Target, Protein LURP-one-related 7 from Arabidopsis thaliana: MADSETPYHPDPEDLRRIPVDLFASKKLPGLSSGDLGFADSSEHLVFILRKSSSSLKSLLDSSGVPLFSISRLHNGVWELHKGDVEKRKDLVLTVKRTSKRFSKTESEVSFAGESSENLVIKGVPFQKSCTIYSQDSIVAQTSLMYKLRQIYVGRSKFRLTIFPGSIDHSLVVAMVAIFLQG

Starting nanobody: ELQLVESGGGLVQAGGSLTVSCAASGFTFDDYAMGWSRQAPGKERELVAGITSGGSTYYADTVKGRFTISRDNAKNTLYLQMNSLKPEDTAMYYCAADSYWDSSGYDFDYWGQGTQVTVSG

Predicted starting complex, target first:
């Protein structure tokens, strides 16, 4: 562990290496009012984002088990910890805004403790647009699908595509949630 | 119950400035993304500006550099400062809110009744 300098090695068991789509919506089967759900293409919940306040959120698995807590410390600074908001454990990463020009925002993701390469998030939070980069490679990207916007107005849906790599999908969803909020 | 009430509209000369406001009640204002849309007679509704709960802003190209959206969470109030107004800015201006952190500007959950802004040459 201490000798690893490369955070994005493909897992040998993931040899098919196809992108995964998650669909974000406020209205999904089994989703409580006020939550944002991330579902697969069959509308089965995979992750749930639950607000406690404007500065404190929980990311839950499909069974409602807390995976991470998301908290804001300063303007443009967010922390991700393992565990629920009441039982926060280790700091996993921070997200800090590094640029804001009109609608366009850039943020940097720093992983806790290790000198892992930082990630960069770019996009337009209000438009549910973001792309997560590892150097020159895309880790994940939201789609403001023109046809979905016209067809699904009032459904609050966007698509999150996660490309093959070593980053846990729950971390990607957490980073997207942080970026689009702030 | 959630309510959005716009005010500050009126008649203004081209090149002038105007601030419209939106007073919000019945919800935790800090948790909502907010926006201003406008609709001129015979035209489709247009998102003018938006602001997330975290303060990130959006502006339509037609108003960039002239309009500024802001929010005062202590007063539960949304603002739109409009400078260098043009006759083309004449429209009914609507305040809008979305119950979670972000909105595309086309999927707001709540809308106000609007305030008329008329820009004369």
């Amino acid at each position: 562990m201490a000798d690893s300098e490369t955070p994005y090695h493909p897992d040998p068991e993931d040899l098919r290496r196809i992108p995964v789509d998650l669909f974000a919506s406020k209205k999904l089967p089994g989703l409580s009012s006020g939550d944002l759900g991330f579902a697969d293409s069959s509308e089965h919940l995979v992750f749930i984002l639950r607000k406690s306040s404007s500065s404190l959120k929980s990311l839950l698995d499909s069974s409602g088990v807390p995976l991470f807590s998301i908290s804001r410390l300063h303007n443009g600074v967010w922390e991700l910890h393992k565990g629920d908001v009441e039982k926060r454990k280790d700091l996993v990463l921070t997200v800090k805004r590094t640029s804001k020009r009109f609608s366009k925002t850039e943020s940097e993701v720093s992983f806790a403790g290790e000198s892992s390469e930082n990630l960069v998030i770019k996009g337009v939070p209000f438009q549910k647009s973001c792309t997560i980069y590892s150097q020159d490679s895309i880790v994940a990207q939201t789609s403001l699908m023109y046809k979905l916007r016209q067809i699904y107005v009032g459904r609050s849906k966007f698509r999150l595509t996660i490309f093959p790599g070593s980053i846990d999908h729950s971390l990607v969803v957490a980073m997207v949630a942080i970026f689009l909020q702030g | 119950e959630l309510q959005l009430v716009e005010s500050g509209g009126g008649l203004v000369q081209a090149g002038g400035s105007l601030t419209v406001s939106c007073a919000a009640s019945g919800f935790t204002f800090d948790d909502y993304a907010m926006g201003w849309s406008r609709q001129a007679p015979g035209k489709e509704r247009e998102l003018v500006a938006g602001i997330t709960s975290g303060g990130s802003t959006y502006y339509a190209d037609t108003v960039k550099g002239r309009f500024t959206i802001s929010r005062d969470n202590a007063k539960n109030t949304l603002y739109l400062q409009m400078n260098s107004l043009k006759p083309e800015d004449t429209a009914m201006y609507y305040c809008a809110a979305d119950s979670y952190w972000d909105s595309s500007g086309y999927d707001f959950d709540y809308w106000g009744q609007g305030t008329q802004v008329t820009v004369s040459g």

The site combines a hydrophobic patch around target Leu36 and Leu49 with a basic rim that includes Lys26, Lys51 and Lys57. The binder's CDR3 covers this patch, while CDR2 lies against target Pro125, Phe126 and the C-terminal backbone. Numbering is sequential along each chain, not by an antibody scheme. All structures and outcomes here are computed, not measured. Each trial mutates the reference, meaning the best design so far.

## Trial 1: W101F + S104W

Binder Trp101 rests against target Leu36, Leu49, Lys51, Lys57 and Gln181, while binder Ser104 only grazes the target's Phe126 loop. The predicted effect is negative.

Phe101 keeps the leucines but trades those lysines for target Lys128, Phe158, Ala177 and Leu180, and Trp104 reaches toward target Tyr146 and Gln150. Poorer cover of Lys51 and Lys57 may be the cost, though neither mutation is isolated.

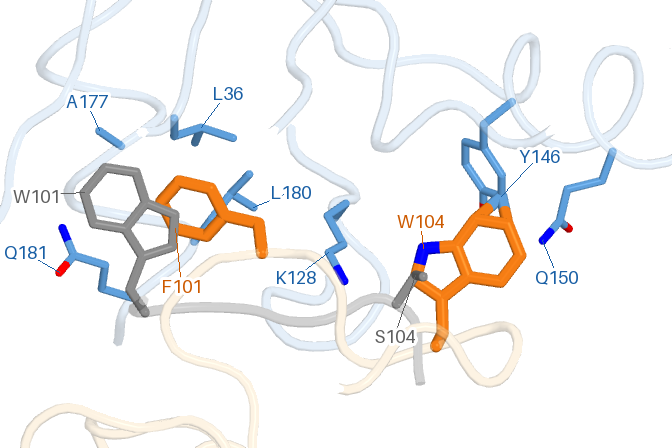
W101F + S104W near target Leu36, Lys128 and Tyr146, with the old binder laid onto the new pose, old side chains gray, new ones orange and target residues blue. Only one of the repeated predictions is pictured each time, with dashes for its possible hydrogen bonds; some don't hold up in repeat predictions, and the text doesn't count them.

## Trial 2: Y100W + D102G + S104Y

Binder Tyr100 touches target Lys26 and Ser156, whereas Asp102 and Ser104 hardly engage the target. The calculation strongly favors this set, which becomes the reference.

Trp100 spreads across target Lys26, Leu36, Leu49, Arg50, Lys51 and Lys57 and hydrogen-bonds to the Gly34 backbone. The backbone of Gly102 bonds to target Lys128, and Tyr104 meets target Gln127 and Leu144. An indole plausibly suits this surface of leucines and lysine stems, and glycine may help the loop settle, but the gain belongs to the three together.

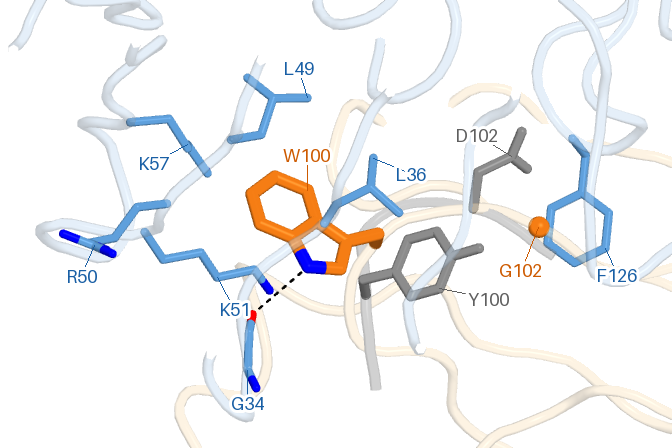
Y100W and D102G with target Gly34, Leu36, Leu49, Lys51 and Lys57.

## Trial 3: D31E + S53E + Y104W

Binder Asp31 forms salt bridges with target Lys51 and Lys57, Ser53 hydrogen-bonds to target Arg72 and Gln181, and Tyr104 lies against target Gln127 and Leu144. The predicted effect is strongly negative.

Glu31 keeps Lys51 and gains target Ser55 but loses Lys57, which joins Arg72 in pairing with Glu53. Trp104 moves to target Lys128, Ser156 and Phe158. Elsewhere, binder Leu47 leaves target Phe126 and binder Thr52 loses its bond to Gln181, so the new contacts may come at the expense of existing ones.

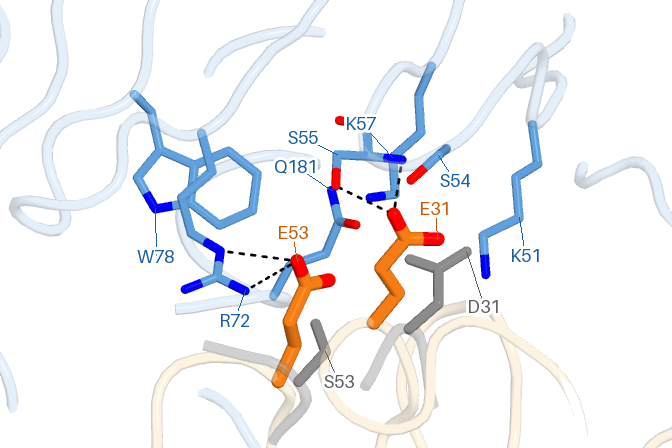
D31E and S53E with target Lys51, Ser55, Lys57 and Arg72.

## Trial 4: S53E + S99Q + S103E

Binder Ser53 bonds to target Arg72 and Gln181, while Ser99 and Ser103 use their backbones to bond to target Lys51 and Phe126, respectively. The combination is disfavored by the calculation.

Glu53 again pairs with target Lys57 and Arg72, Gln99 adds a bond to target Gly34, and Glu103 leaves Phe126 for target Lys26 and Ser156. Binder Asp31 loses its packing against target Lys51 and Ser54. Added salt bridges apparently do not guarantee a gain, perhaps because exposed charges are already well served by water.

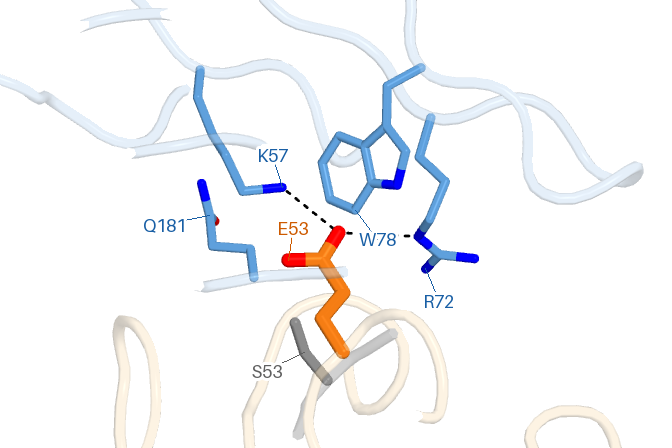
S53E with target Lys57, Arg72, Trp78 and Gln181.

## Trial 5: S53E + S56T + W101F + S103E + Y106G

Binder Ser53 and Ser103 start as in the previous trial, and Ser56 contacts target Arg97, Pro125 and Gly182. Trp101 covers the hydrophobic patch, and Tyr106 has no lasting target contact. The predicted effect is about neutral, so the reference stays.

Glu53 makes its two salt bridges while binder Asp31 loses the one to target Lys57. Thr56 keeps the serine's hydrogen bonds, Phe101 gives up target Leu49 and Ala177, and Glu103 and Gly106 offer little or no contact. Gains and losses may cancel.

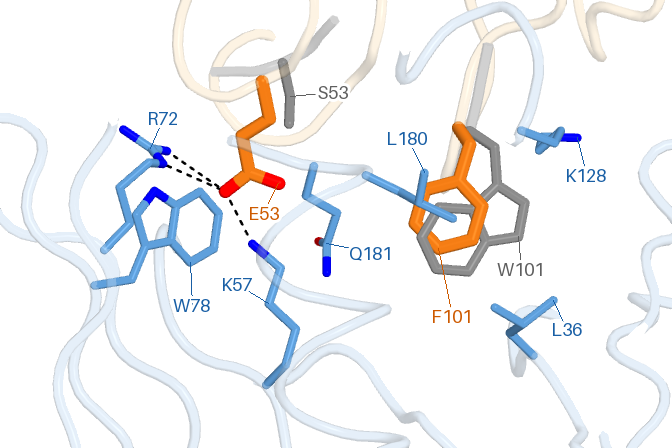
W101F and S53E with target Leu36, Lys57, Arg72 and Leu180.

## Trial 6: S53E + S99Q + W101F + Y104W

Binder Ser53 bonds to target Arg72 and Gln181, and Ser99 to target Lys51. Trp101 sits on the hydrophobic patch, and Tyr104 on target Gln127 and Leu144. The predicted effect is slightly positive, and all four mutations carry forward.

Glu53 bridges target Lys57 and Arg72, again as binder Asp31 loses Lys57. Gln99 and Trp104 keep their predecessors' contacts, and Phe101 loses only target Leu49. Each mutation has already appeared in a disfavored set, so its value seems to depend on its companions.

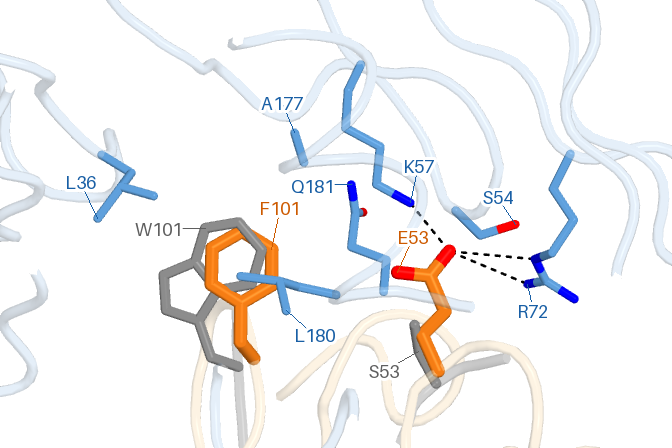
W101F and S53E with target Leu36, Lys57, Arg72, Ala177 and Gln181.

## Trial 7: D31E + S103E + G105S

Binder Asp31 now touches target Lys51 and Ser54, binder Ser103 skims target Phe126 and Gln127, and Gly105 has no steady partner. The predicted effect is probably negative.

Glu31 shifts from target Ser54 to Ser55, Glu103 pairs with target Lys26, Lys128 and Lys157, and Ser105 stays unengaged. Binder Thr52 loses its bond to target Gln181, and Trp104 leaves Gln127, which might outweigh the new charge pairs.

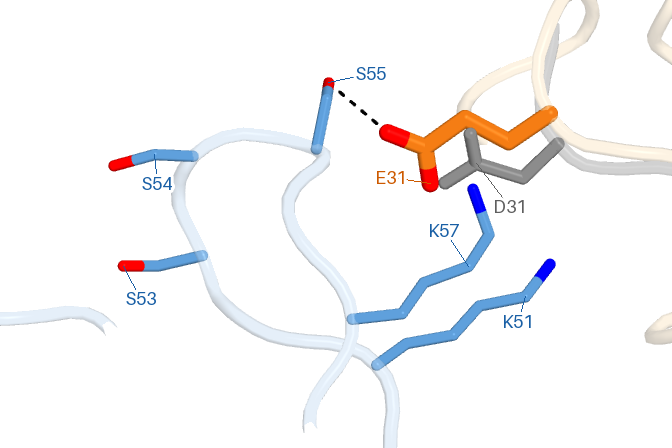
D31E with target Lys51, Ser54 and Ser55.

## Trial 8: G35A + K64R + S103E + G105S

Of binder Gly35, Lys64, Ser103 and Gly105, only the serine brushes the target. The calculation finds essentially no change, and the reference stands.

Ala35 grazes target Phe126, and Arg64 finds no partner. Glu103 pairs with target Lys26 and Lys128, and Ser105 touches target Val153. The contacts do not explain why these additions bring no gain.

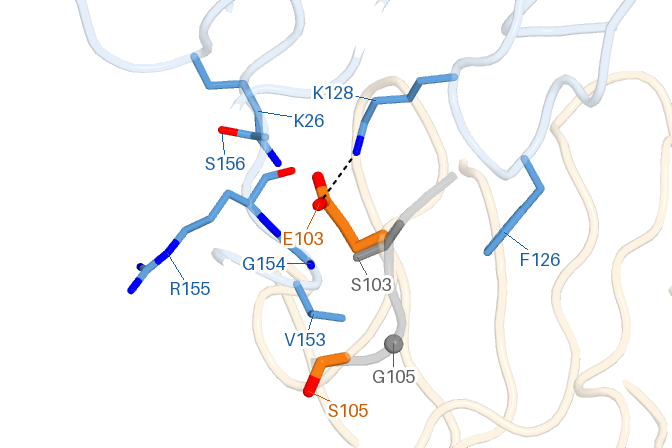
S103E and G105S with target Lys26, Lys128, Val153 and Ser156.

## Trial 9: D107W

Binder Asp107 makes only glancing contact with target Gly154, Arg155 and Ser156. This single mutation is disfavored by the calculation.

Trp107 lies against target Tyr152 and Arg155. The likely reading is that peripheral packing does not repay adding bulk and removing an acid beside a basic surface.

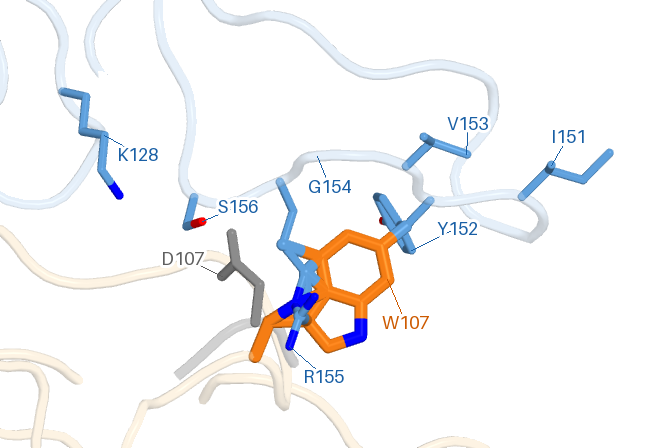
D107W with target Tyr152, Gly154, Arg155 and Ser156.

## Trial 10: D31E + S103E

Binder Asp31 contacts target Lys51 and Ser54, and binder Ser103 sits loosely by the target's Phe126 loop. The predicted effect is roughly neutral, and neither mutation is kept.

Both glutamates repeat their trial 7 contacts, while Glu53 loses its bridge to target Arg72 and Trp100 its packing against target Lys57. The comparison hints that G105S is a liability in trial 7, although the trial 8 combination tolerates it.

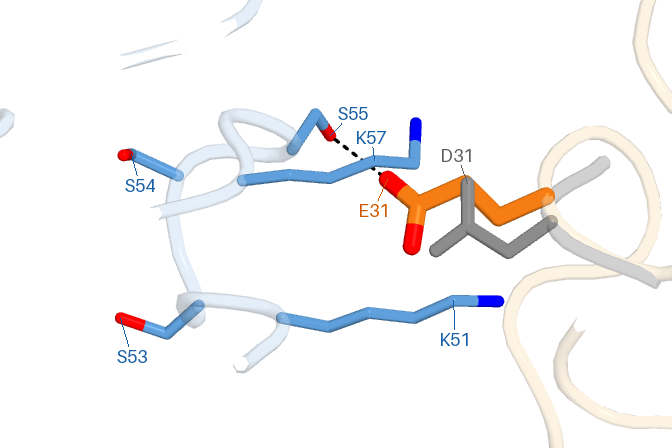
D31E beside target Lys51, Ser54, Ser55 and Lys57.

## Trial 11: G35A + S103E + Y106G

Binder Gly35 has no steady contact, binder Ser103 skims the target's Phe126 loop, and Tyr106 grazes target Val153 and Gly154. The predicted effect is positive, giving a new reference.

Ala35 brushes Phe126, Gly106 holds no contact, and Glu103 takes over from Gly102 the backbone bond to target Lys128. The larger change is in binder Trp104, which leaves target Gln127 and Leu144 for Ala24, Lys26 and Leu36. Glycine at 106 may let the loop rearrange, since trial 8 includes the other two mutations without a gain. However, Y106G is never isolated, and it also appears in neutral trial 5, where position 104 is tyrosine.

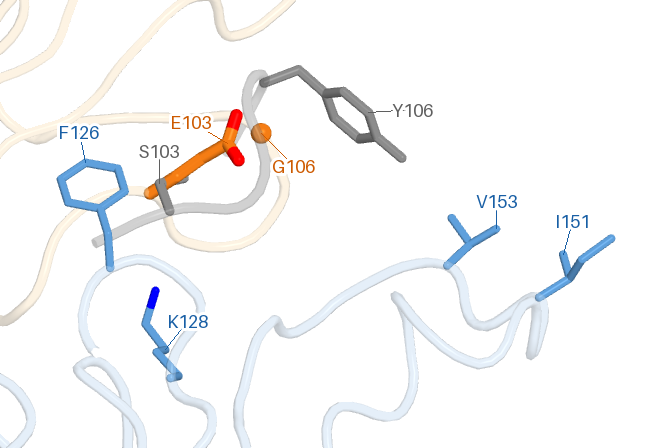
S103E and Y106G with target Phe126, Lys128, Ile151 and Val153.

## Trial 12: F27R + G105P

Binder Phe27 has no lasting target contact, while the Gly105 backbone now bonds to target Ser156. The calculation disfavors the pair.

Arg27 finds no partner, and Pro105 touches target Tyr146 instead of Ser156. Glu103 loses its bond to target Lys128, and Trp104 loses target Ala24. Proline restricts the backbone and lacks an amide hydrogen, so it may distort the loop.

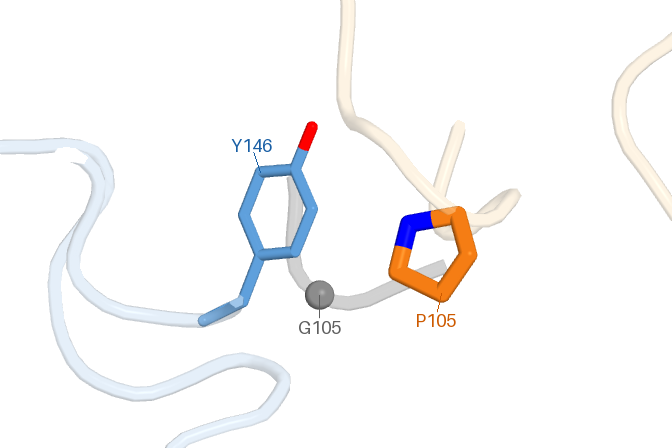
G105P with target Tyr146, the old binder laid onto the new pose.

## Trial 13: F27R + Y58W + G105S

Binder Tyr58 lies against target Phe126 and Gln127, Phe27 is unengaged, and Gly105 bonds to target Ser156. Here the predicted effect is negative.

Trp58 reaches the same partners as tyrosine, Arg27 reaches none, and Ser105 bonds to the target Gly154 backbone instead. Binder Leu47 loses Phe126 and Glu103 its bond to target Lys128, suggesting a disturbed fit in both regions.

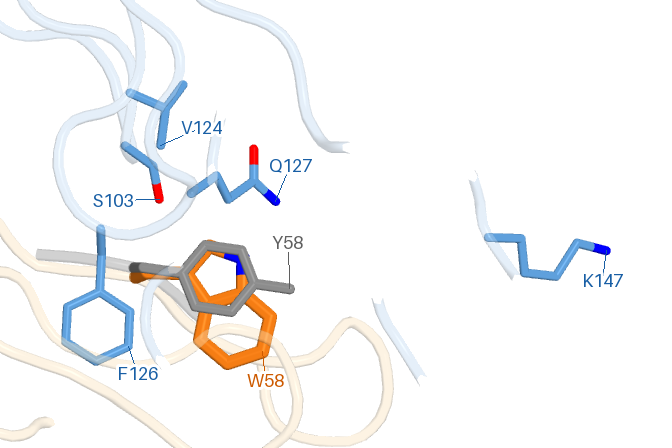
Y58W with target Val124, Phe126 and Gln127.

## Trial 14: F27R + G105D + G106S

Among binder Phe27, Gly105 and Gly106, only Gly105 holds the target, at Ser156. This set is disfavored by the calculation.

Asp105 forms a salt bridge with target Lys147, while Arg27 and Ser106 make no steady contact. As in trial 12, Glu103 loses its bond to target Lys128 and Trp104 loses target Ala24, consistent with a loop shape that relies on glycine.

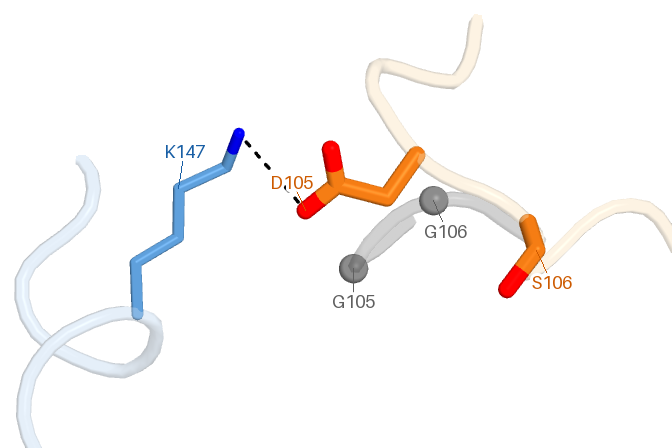
G105D and G106S with target Lys147, the old binder laid onto the new pose.

## Trial 15: F27R + D31E + G105S

Binder Asp31 contacts target Lys51 and Ser55, Gly105 bonds to target Ser156, and Phe27 has no partner. The predicted effect is slightly negative.

Glu31 keeps the backbone bond to Lys51 and shifts to target Ser54, while neither Arg27 nor Ser105 engages. Losing the Ser156 bond may matter. Yet F27R always comes with a mutation at 105, so their costs cannot be separated.

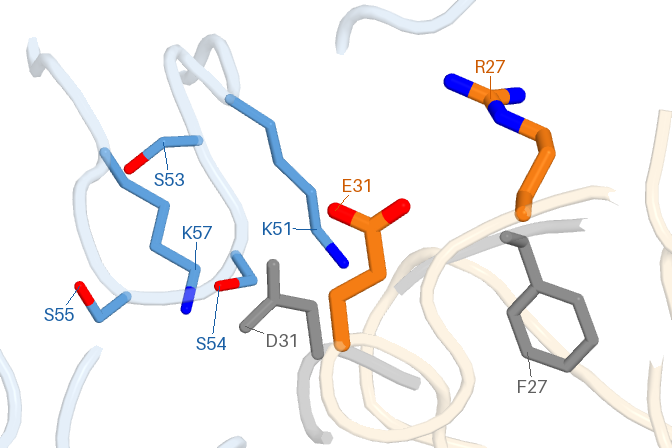
D31E and F27R, with target Lys51, Ser54 and Ser55.

## What the target wants

The best design comes from trial 11 and is strongly favored over the start by the calculation: ELQLVESGGGLVQAGGSLTVSCAASGFTFDDYAMAWSRQAPGKERELVAGITEGGSTYYADTVKGRFTISRDNAKNTLYLQMNSLKPEDTAMYYCAADQWFGEWGGDFDYWGQGTQVTVSG

It carries G35A + S53E + S99Q + Y100W + W101F + D102G + S103E + S104W + Y106G, and its interface is predicted with confidence.

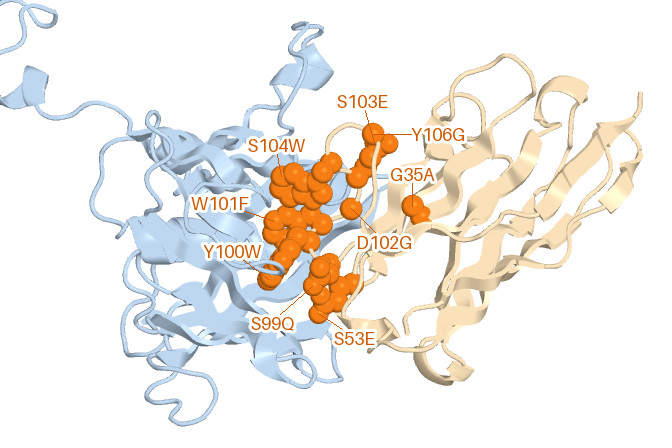
The final complex, target pale blue and binder pale orange, with side chains that differ from the start as orange spheres.

The predictions favor an aromatic CDR3 gathered around target Leu36. Binder Trp100 covers target Leu49 and the neighboring lysines, Phe101 meets target Phe158, Ala177 and Leu180, and Trp104 reaches target Ala24, Lys26 and Phe158. Glycines at binder positions 102, 105 and 106 probably let the loop place these rings.

Around that core, the favored design holds target Phe126 with binder Leu47, Thr52, Tyr58 and Phe108, and bonds to the target's C-terminal backbone through small CDR2 residues at 52, 54 and 56. Acids meet the basic rim, with binder Glu53 at target Lys57 and Arg72, and binder Asp98 and Asp109 at target Lys26.

The predictions give little reason to add charge pairs for their own sake or to lengthen binder Asp31. They disfavor tryptophan at 107, and combinations that put arginine at 27 while replacing Gly105.